# Side-chain substitutions in a minibinder against a DUF4142 protein

The surface this binder covers is mostly helical, with adjoining loops, and mixes nonpolar side chains with charged ones. It belongs to a DUF4142 domain-containing protein from Hyphomonas, and the sequence shown may be one domain of that protein.

Target: MTKFRLPHEYVMRLNAELRSRNATWIEGEPPEKISRAFVAAASMADLFEMRVAELALAQGGEKVRTLARSLLQERRQQAQRLRSTLKIASLGDVDHFVPYQLDPRREHLFGRLRGTSDKDDFGALFINQQRASHEEAVSIFCYYAVYGENEALRAFARITLPFLERRLDQMAQLA

Starting binder, 73 residues in three helices: MEEVKELWKKLEKAKALVYLMINEVKDEKFWEEAYEILDRLKKVPDDPEIIEAALNLLQIVYEYYLKVKKKEQ

In silico complex, binder last:
Amino acid sequence: MTKFRLPHEYVMRLNAELRSRNATWIEGEPPEKISRAFVAAASMADLFEMRVAELALAQGGEKVRTLARSLLQERRQQAQRLRSTLKIASLGDVDHFVPYQLDPRREHLFGRLRGTSDKDDFGALFINQQRASHEEAVSIFCYYAVYGENEALRAFARITLPFLERRLDQMAQLA
Amino acid sequence: MEEVKELWKKLEKAKALVYLMINEVKDEKFWEEAYEILDRLKKVPDDPEIIEAALNLLQIVYEYYLKVKKKEQ
């Protein structure tokens, strides 16, 4: 499907556009902001994954419920590791980083899943959302494990990354 | 050869940073468009021109993020 590729004409146009522009380059963002953004992203992802796993336990077929039980247990452990890490990361009050509500993007994804009554359609959507969320998490955690400023958060990212990679592989195989 | 590896490294860094921006911003149009672009970039071939185009696309996303972030202040 052409949506998953960069056609040659788009390549030529984009390259010409960048060469004609003086733009602030993305890699210039302040390190402390990146650390806070990482924590916010990881915290929201944990909430989302736990909410989605709970929904899947209620609405999924047996295969999906089995995945959801395992995912929920693993993400609760990951969330606990993050909270423990935050106590020593010196970024401020730990409770500031623990969300109680999904952001609008996650509410949209959750709503789509909740509104799917057919168990086969639910399972397919669940697997695809899980693959996408873990692709995102692996990208963010890979980056932070190598380039993050905060040593405690880098260690957290390094320890957690293999679990995220295993889940990504699992969901990619099922999709 | 060494230049292509450096381009890949830059691309992976930029993709991660855009994911962080998606998580920061509340604007629905931004995260829908940025996420679609990131999905397209999963299949970038090992071709310096195409990798550079992908970086340019993510630079455009970053410029859009700066505009959206300013509005949300």

All structures and binding outcomes here are computed, and none has been measured. Each step alters the template, meaning the best design so far, and is compared with it. Substitutions are always in the binder.

## Leu20Ala

Leu20, in the binder's first helix, rests against the target's Ala37 and Ile140. What happens when it shrinks to alanine?

The variant comes out far behind in the prediction, and the starting design remains the template. No reliable bound arrangement emerges, so there are no new contacts to read. Leucine probably fills a nonpolar space that a methyl group cannot.

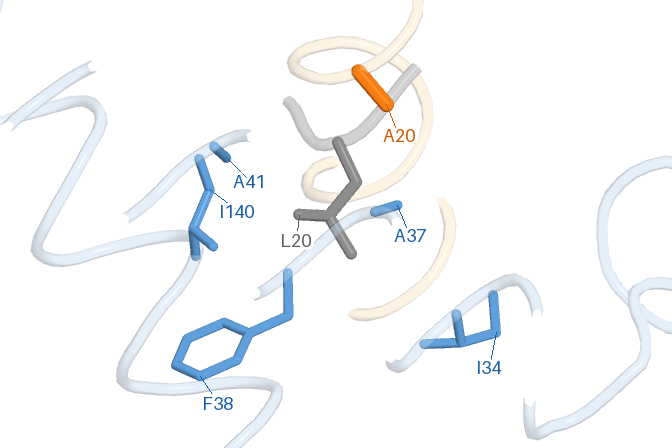
Leu20Ala near the target's Ala37 and Ile140, with the old side chain gray, the new one orange and target residues blue. Throughout, dashed lines are the polar contacts of just the one model drawn; only those that persist from model to model count as bonds in the text.

## Lys42Met

The binder's loop residue Lys42 forms a salt bridge with the target's Glu135 but also lies near the like-charged Arg131. How does uncharged methionine fare?

In the prediction it comes out behind and is dropped. Met42 touches both target residues, while several binder contacts around the target's Ile26 shift. Losing the salt bridge may cost more than relieving the repulsion gains.

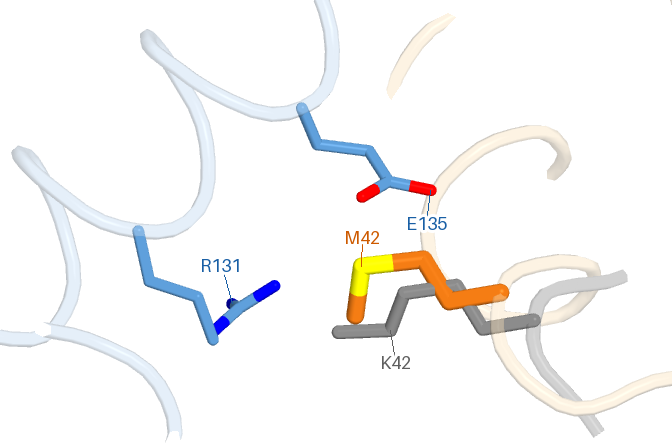
Lys42Met beside the target's Arg131 and Glu135.

## Tyr19Phe

Tyr19, in the first helix, lies against the target's Glu136, Ser139 and Ile140. Does removing its hydroxyl matter?

The two designs come out about level in the prediction, so the template stands. Phe19 keeps the same neighbors, which suggests that the ring supplies most of the contact.

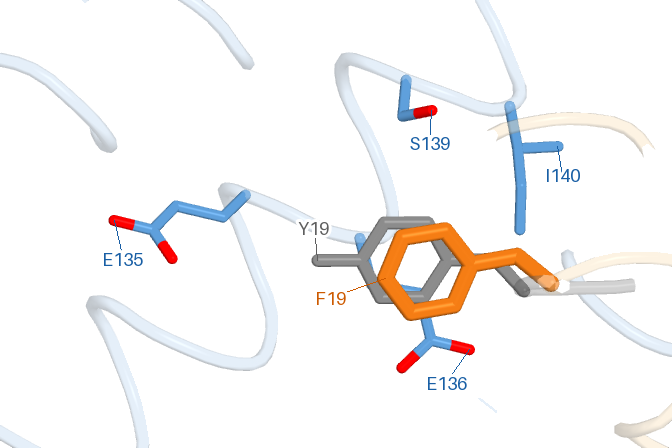
Tyr19Phe with the target's Glu136, Ser139 and Ile140.

## Asn23Tyr

Asn23, further along that helix, touches the target's Ala41 and hydrogen-bonds to Arg105, Arg106 and Glu136. What does a much larger tyrosine do here?

It comes out ahead in the prediction, and this design becomes the template. Tyr23 spreads over the target's Ala37, Ala40 and Ala41 and still bonds to Arg106 and Glu136, though no longer to Arg105. The small alanines probably leave room for a ring, whose hydroxyl can satisfy the charged groups nearby.

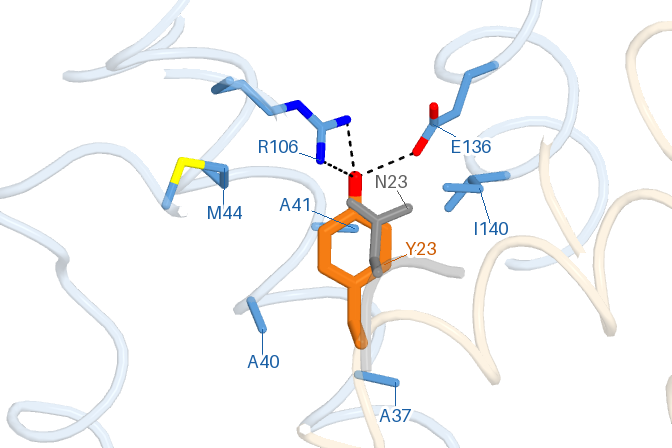
Asn23Tyr among the target's Ala37, Ala40, Ala41, Arg106 and Glu136.

## Tyr19Phe with Tyr23 in place

In the new template, Tyr19 still meets the target's Glu136, Ser139 and Ile140. How does phenylalanine compare in this setting?

This time the prediction puts it behind, and Tyr19 stays. The ring's partners are unchanged and do not explain the result. Elsewhere, the binder's Glu24 leaves the target's Ala37, and its Glu28 and Trp31 leave Pro104, so the effect may be indirect.

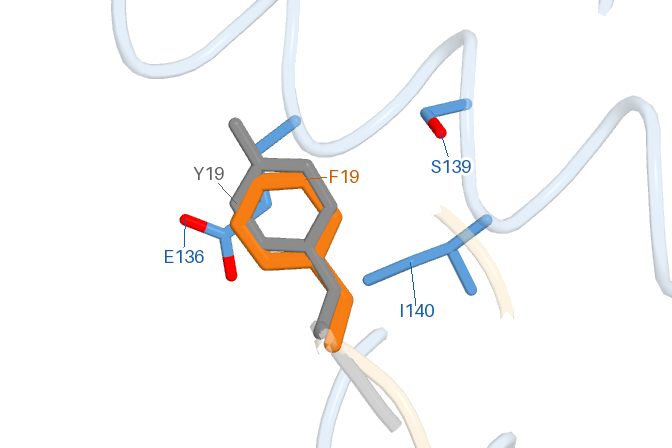
Tyr19Phe against the target's Glu136, Ser139 and Ile140.

## Ala16Lys

Ala16, in the first helix, touches the target's Tyr143 and makes a backbone hydrogen bond to Ser139. What follows from putting lysine there?

The design falls far behind in the prediction and is set aside. Lys16 meets the target's Ser139, Cys142 and Tyr143, but the hydrogen bond disappears and the binder's Leu17 and Met21 part from the target's Trp25. A long, charged side chain probably crowds a spot where the helix needs to lie close.

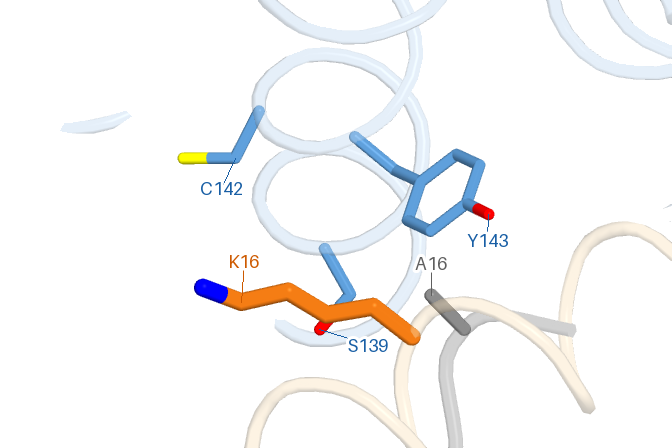
Ala16Lys next to the target's Ser139, Cys142 and Tyr143.

## Tyr62Leu

Tyr62, in the third helix, leans on the target's Trp25. How does leucine do in its place?

Leucine comes out far behind in the prediction, leaving the template as it is. It still touches Trp25, while the binder's Leu17 loses the target's Pro31. A broad aromatic face may suit this area better, but the contacts hardly explain so large a drop.

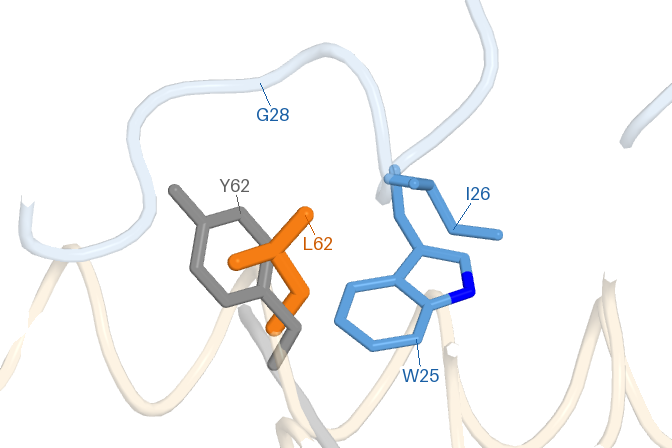
Tyr62Leu by the target's Trp25, Ile26 and Gly28.

## Tyr23Phe, Tyr35His and Leu57Phe

Tyr23 covers the target's Ala37, Ala40 and Ala41, while Tyr35, in the second helix, lies against Arg105 and Glu136. Both hydrogen-bond to the target's Arg106 and Glu136. Leu57, in the third helix, touches the target's Leu6, Tyr10 and Leu14. What comes of changing all three?

Together they come out far behind in the prediction, and none is kept. Phe23 adds contact with the target's Met44 and Phe57 with Phe4, but His35 retains only Arg105. The hydrogen bonds from both tyrosines are gone. That is a plausible cause, although this step cannot separate the substitutions.

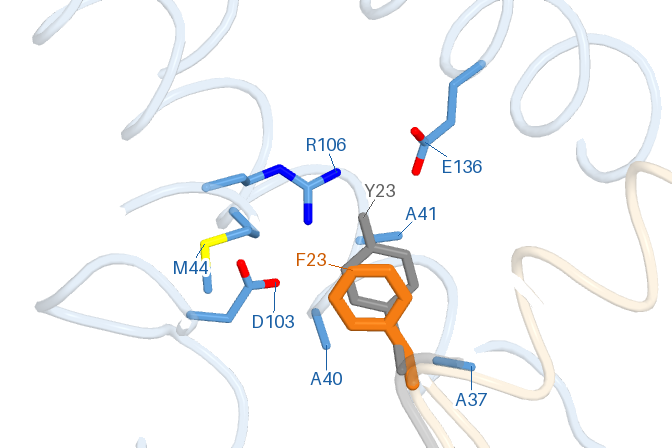
Tyr23Phe with the target's Ala37, Ala40, Ala41, Met44, Arg106 and Glu136.

## Leu41Asn

Leu41, in the second helix, only grazes the target's Phe4. What is the effect of a polar asparagine?

The variant comes out behind in the prediction, so leucine stays. Asn41 makes no lasting contact with the target, and some first-helix contacts with the target's Trp25 and Ile34 vanish. Leucine may help hold the binder's shape, and asparagine is also less suited to a helix.

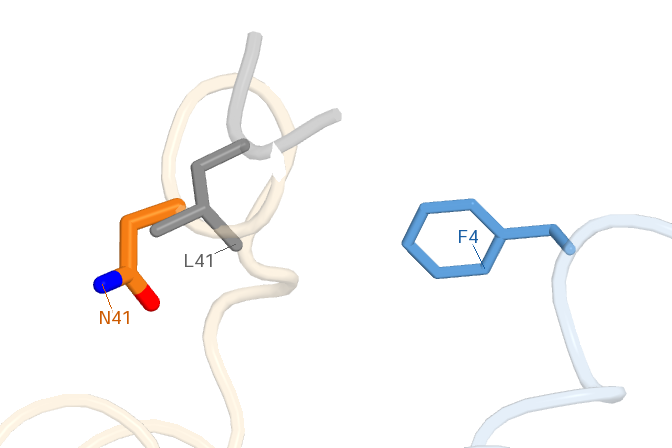
Leu41Asn near the target's Phe4.

## Leu20Val

Leu20 now sits among the target's Ile34, Ala37, Phe38, Ile140 and Tyr143. How does valine, nonpolar and one carbon smaller, compare?

The prediction places it far behind, and Leu20 is retained. As with alanine, no dependable bound structure appears. Both results suggest that this pocket needs leucine's reach as well as its nonpolar character.

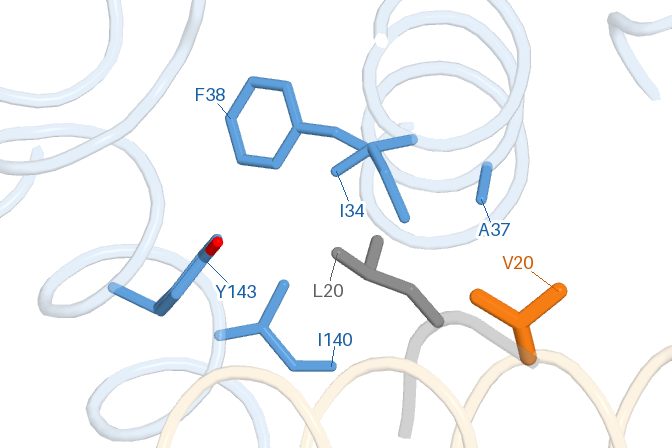
Leu20Val amid the target's Ile34, Ala37, Phe38, Ile140 and Tyr143.

## Gln59Ile

Gln59, in the third helix, touches the target's Ala23 and Trp25 and hydrogen-bonds to the latter. What does isoleucine make of this site?

It comes out behind in the prediction and is not carried forward. Ile59 contacts the target's Asn22, Trp25 and Ile26, but its side chain cannot hydrogen-bond. The added nonpolar surface apparently does not repay that loss.

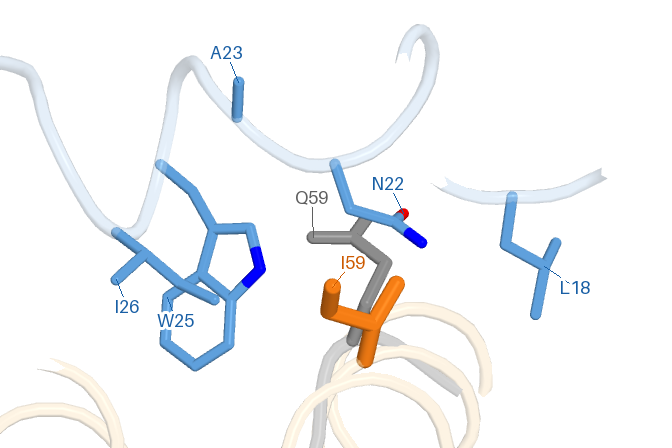
Gln59Ile alongside the target's Asn22, Ala23, Trp25 and Ile26.

## Tyr19Phe, Glu24Asn and Lys43Asn

Tyr19 lies on the target's Glu136, Ser139 and Ile140. Glu24, in the same helix, touches Ala37, and the loop residue Lys43 brushes the target's Met1 and Phe4. How do these substitutions fare together?

The combination comes out ahead in the prediction, and all three enter the template. Phe19 and Asn24 keep their predecessors' partners, and Asn43 only skims Phe4. Elsewhere, the binder's Asp39 gains a salt bridge with the target's Arg105, and its Tyr62 reaches Pro31. The cause is unclear: that bridge also appeared when Tyr19Phe alone came out behind, and neither asparagine is tested separately.

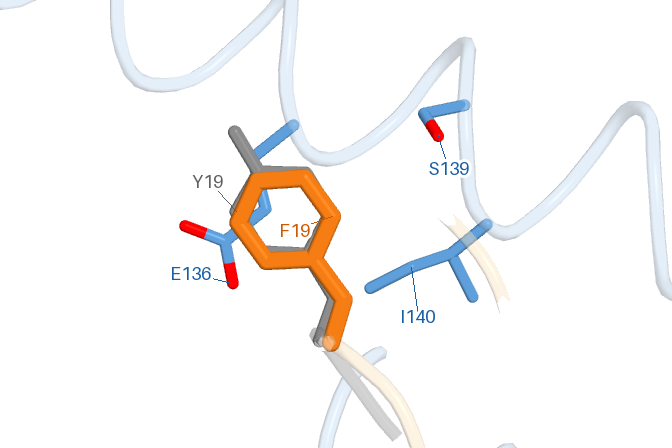
Tyr19Phe beside the target's Glu136, Ser139 and Ile140.

## Phe19Lys, Asp39Gln and Leu41Val

Phe19 covers the target's Glu136, Ser139 and Ile140. In the second helix, Asp39 pairs with the target's Arg105, and Leu41 now rests on Phe4. What happens when all three are replaced?

This set comes out behind in the prediction, and the template holds. Lys19 touches Ile140 and hydrogen-bonds to Ser139 but leaves Glu136, despite their opposite charges. Gln39 has no stable partner, and Val41 scarcely reaches Phe4. The binder's Tyr23 also loses its bond to Glu136. Any of these losses could contribute.

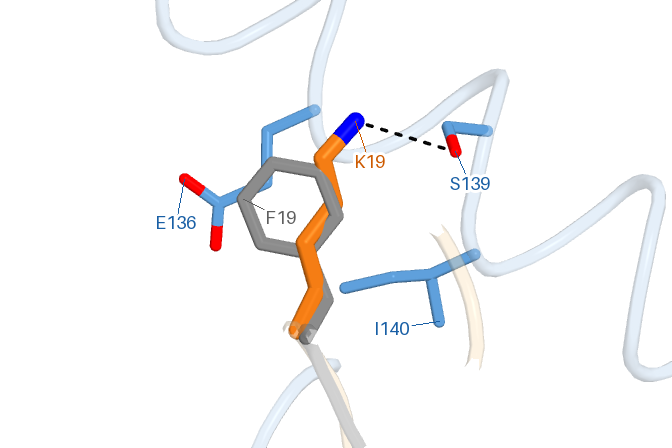
Phe19Lys near the target's Glu136, Ser139 and Ile140.

## Lys10Val

Lys10, in the first helix, forms a salt bridge with the target's Glu27. How does the design respond to valine?

It comes out far behind in the prediction and is discarded. The model finds no convincing placement for the binder. The charge pair may anchor this end of the helix, though valine's weaker preference for helices could also matter.

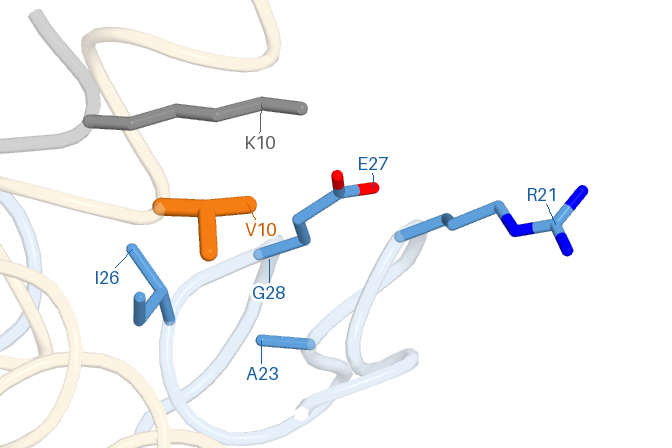
Lys10Val, laid onto the earlier design's pose, near the target's Ile26, Glu27 and Gly28.

## Arg40Phe

Arg40, in the second helix, makes only glancing contact with the target's Thr2, Phe4 and Arg5. What does an aromatic ring do there?

Phenylalanine comes out behind in the prediction, so arginine remains. Phe40 does settle against the target's Phe4, and the contacts offer no clear reason for the setback. A polar side chain may simply suit this edge of the interface better.

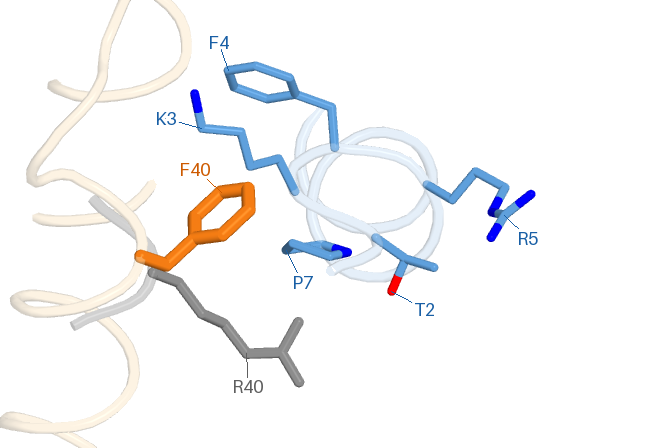
Arg40Phe by the target's Thr2, Phe4 and Arg5.

## Lys13Leu

Lys13, in the first helix, runs along the target's Ile26, Tyr143 and Tyr147 and hydrogen-bonds to Tyr147. How does leucine perform among these neighbors?

The prediction has it behind, and lysine is kept. Leu13 touches both tyrosines but loses Ile26 and the hydrogen bond. Lysine probably serves twice here, offering a nonpolar stem and a polar tip.

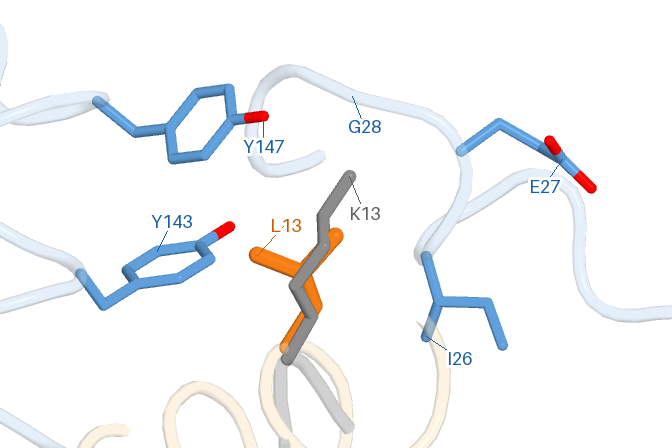
Lys13Leu with the target's Ile26, Tyr143 and Tyr147.

## The resulting design

The best design carries Tyr19Phe, Asn23Tyr, Glu24Asn and Lys43Asn. It comes out far ahead of the starting binder in the prediction, and its interface is modelled with confidence.

Final binder: MEEVKELWKKLEKAKALVFLMIYNVKDEKFWEEAYEILDRLKNVPDDPEIIEAALNLLQIVYEYYLKVKKKEQ

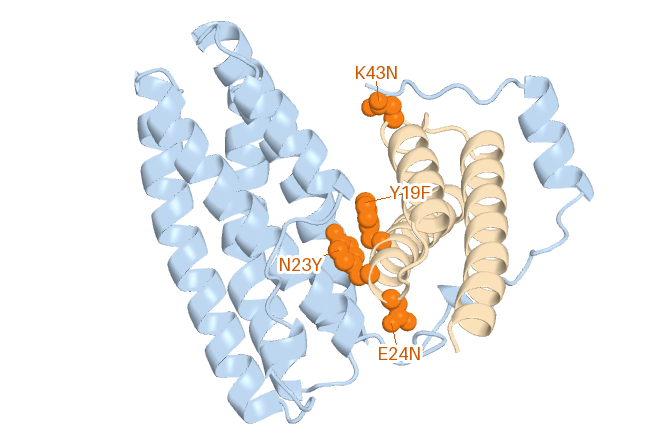
The whole final complex, with the target pale blue, the binder pale orange and side chains that differ from the start as orange spheres.

## What this target wants from a binder

The predictions favor a first helix that lies close to the target, with small Ala16 against Tyr143 and Leu20 filling the pocket around Ile34, Phe38 and Ile140. They favor tyrosine at binder position 23, covering the target's alanines while bonding to Arg106 and Glu136. The binder's Tyr35 shares those polar partners, though it is never changed alone. An aromatic ring fits at position 19, with no consistent advantage for phenylalanine over tyrosine.

Around this core, the predictions prefer the binder's Lys10 opposite Glu27, Lys13 bonding to Tyr147, Gln59 and Tyr62 at Trp25, and Leu41 near Phe4. They argue against shrinking Leu20, putting a long, charged residue at position 16, or replacing the polar side chains at 10, 13, 40, 42 and 59 with the nonpolar ones tried here.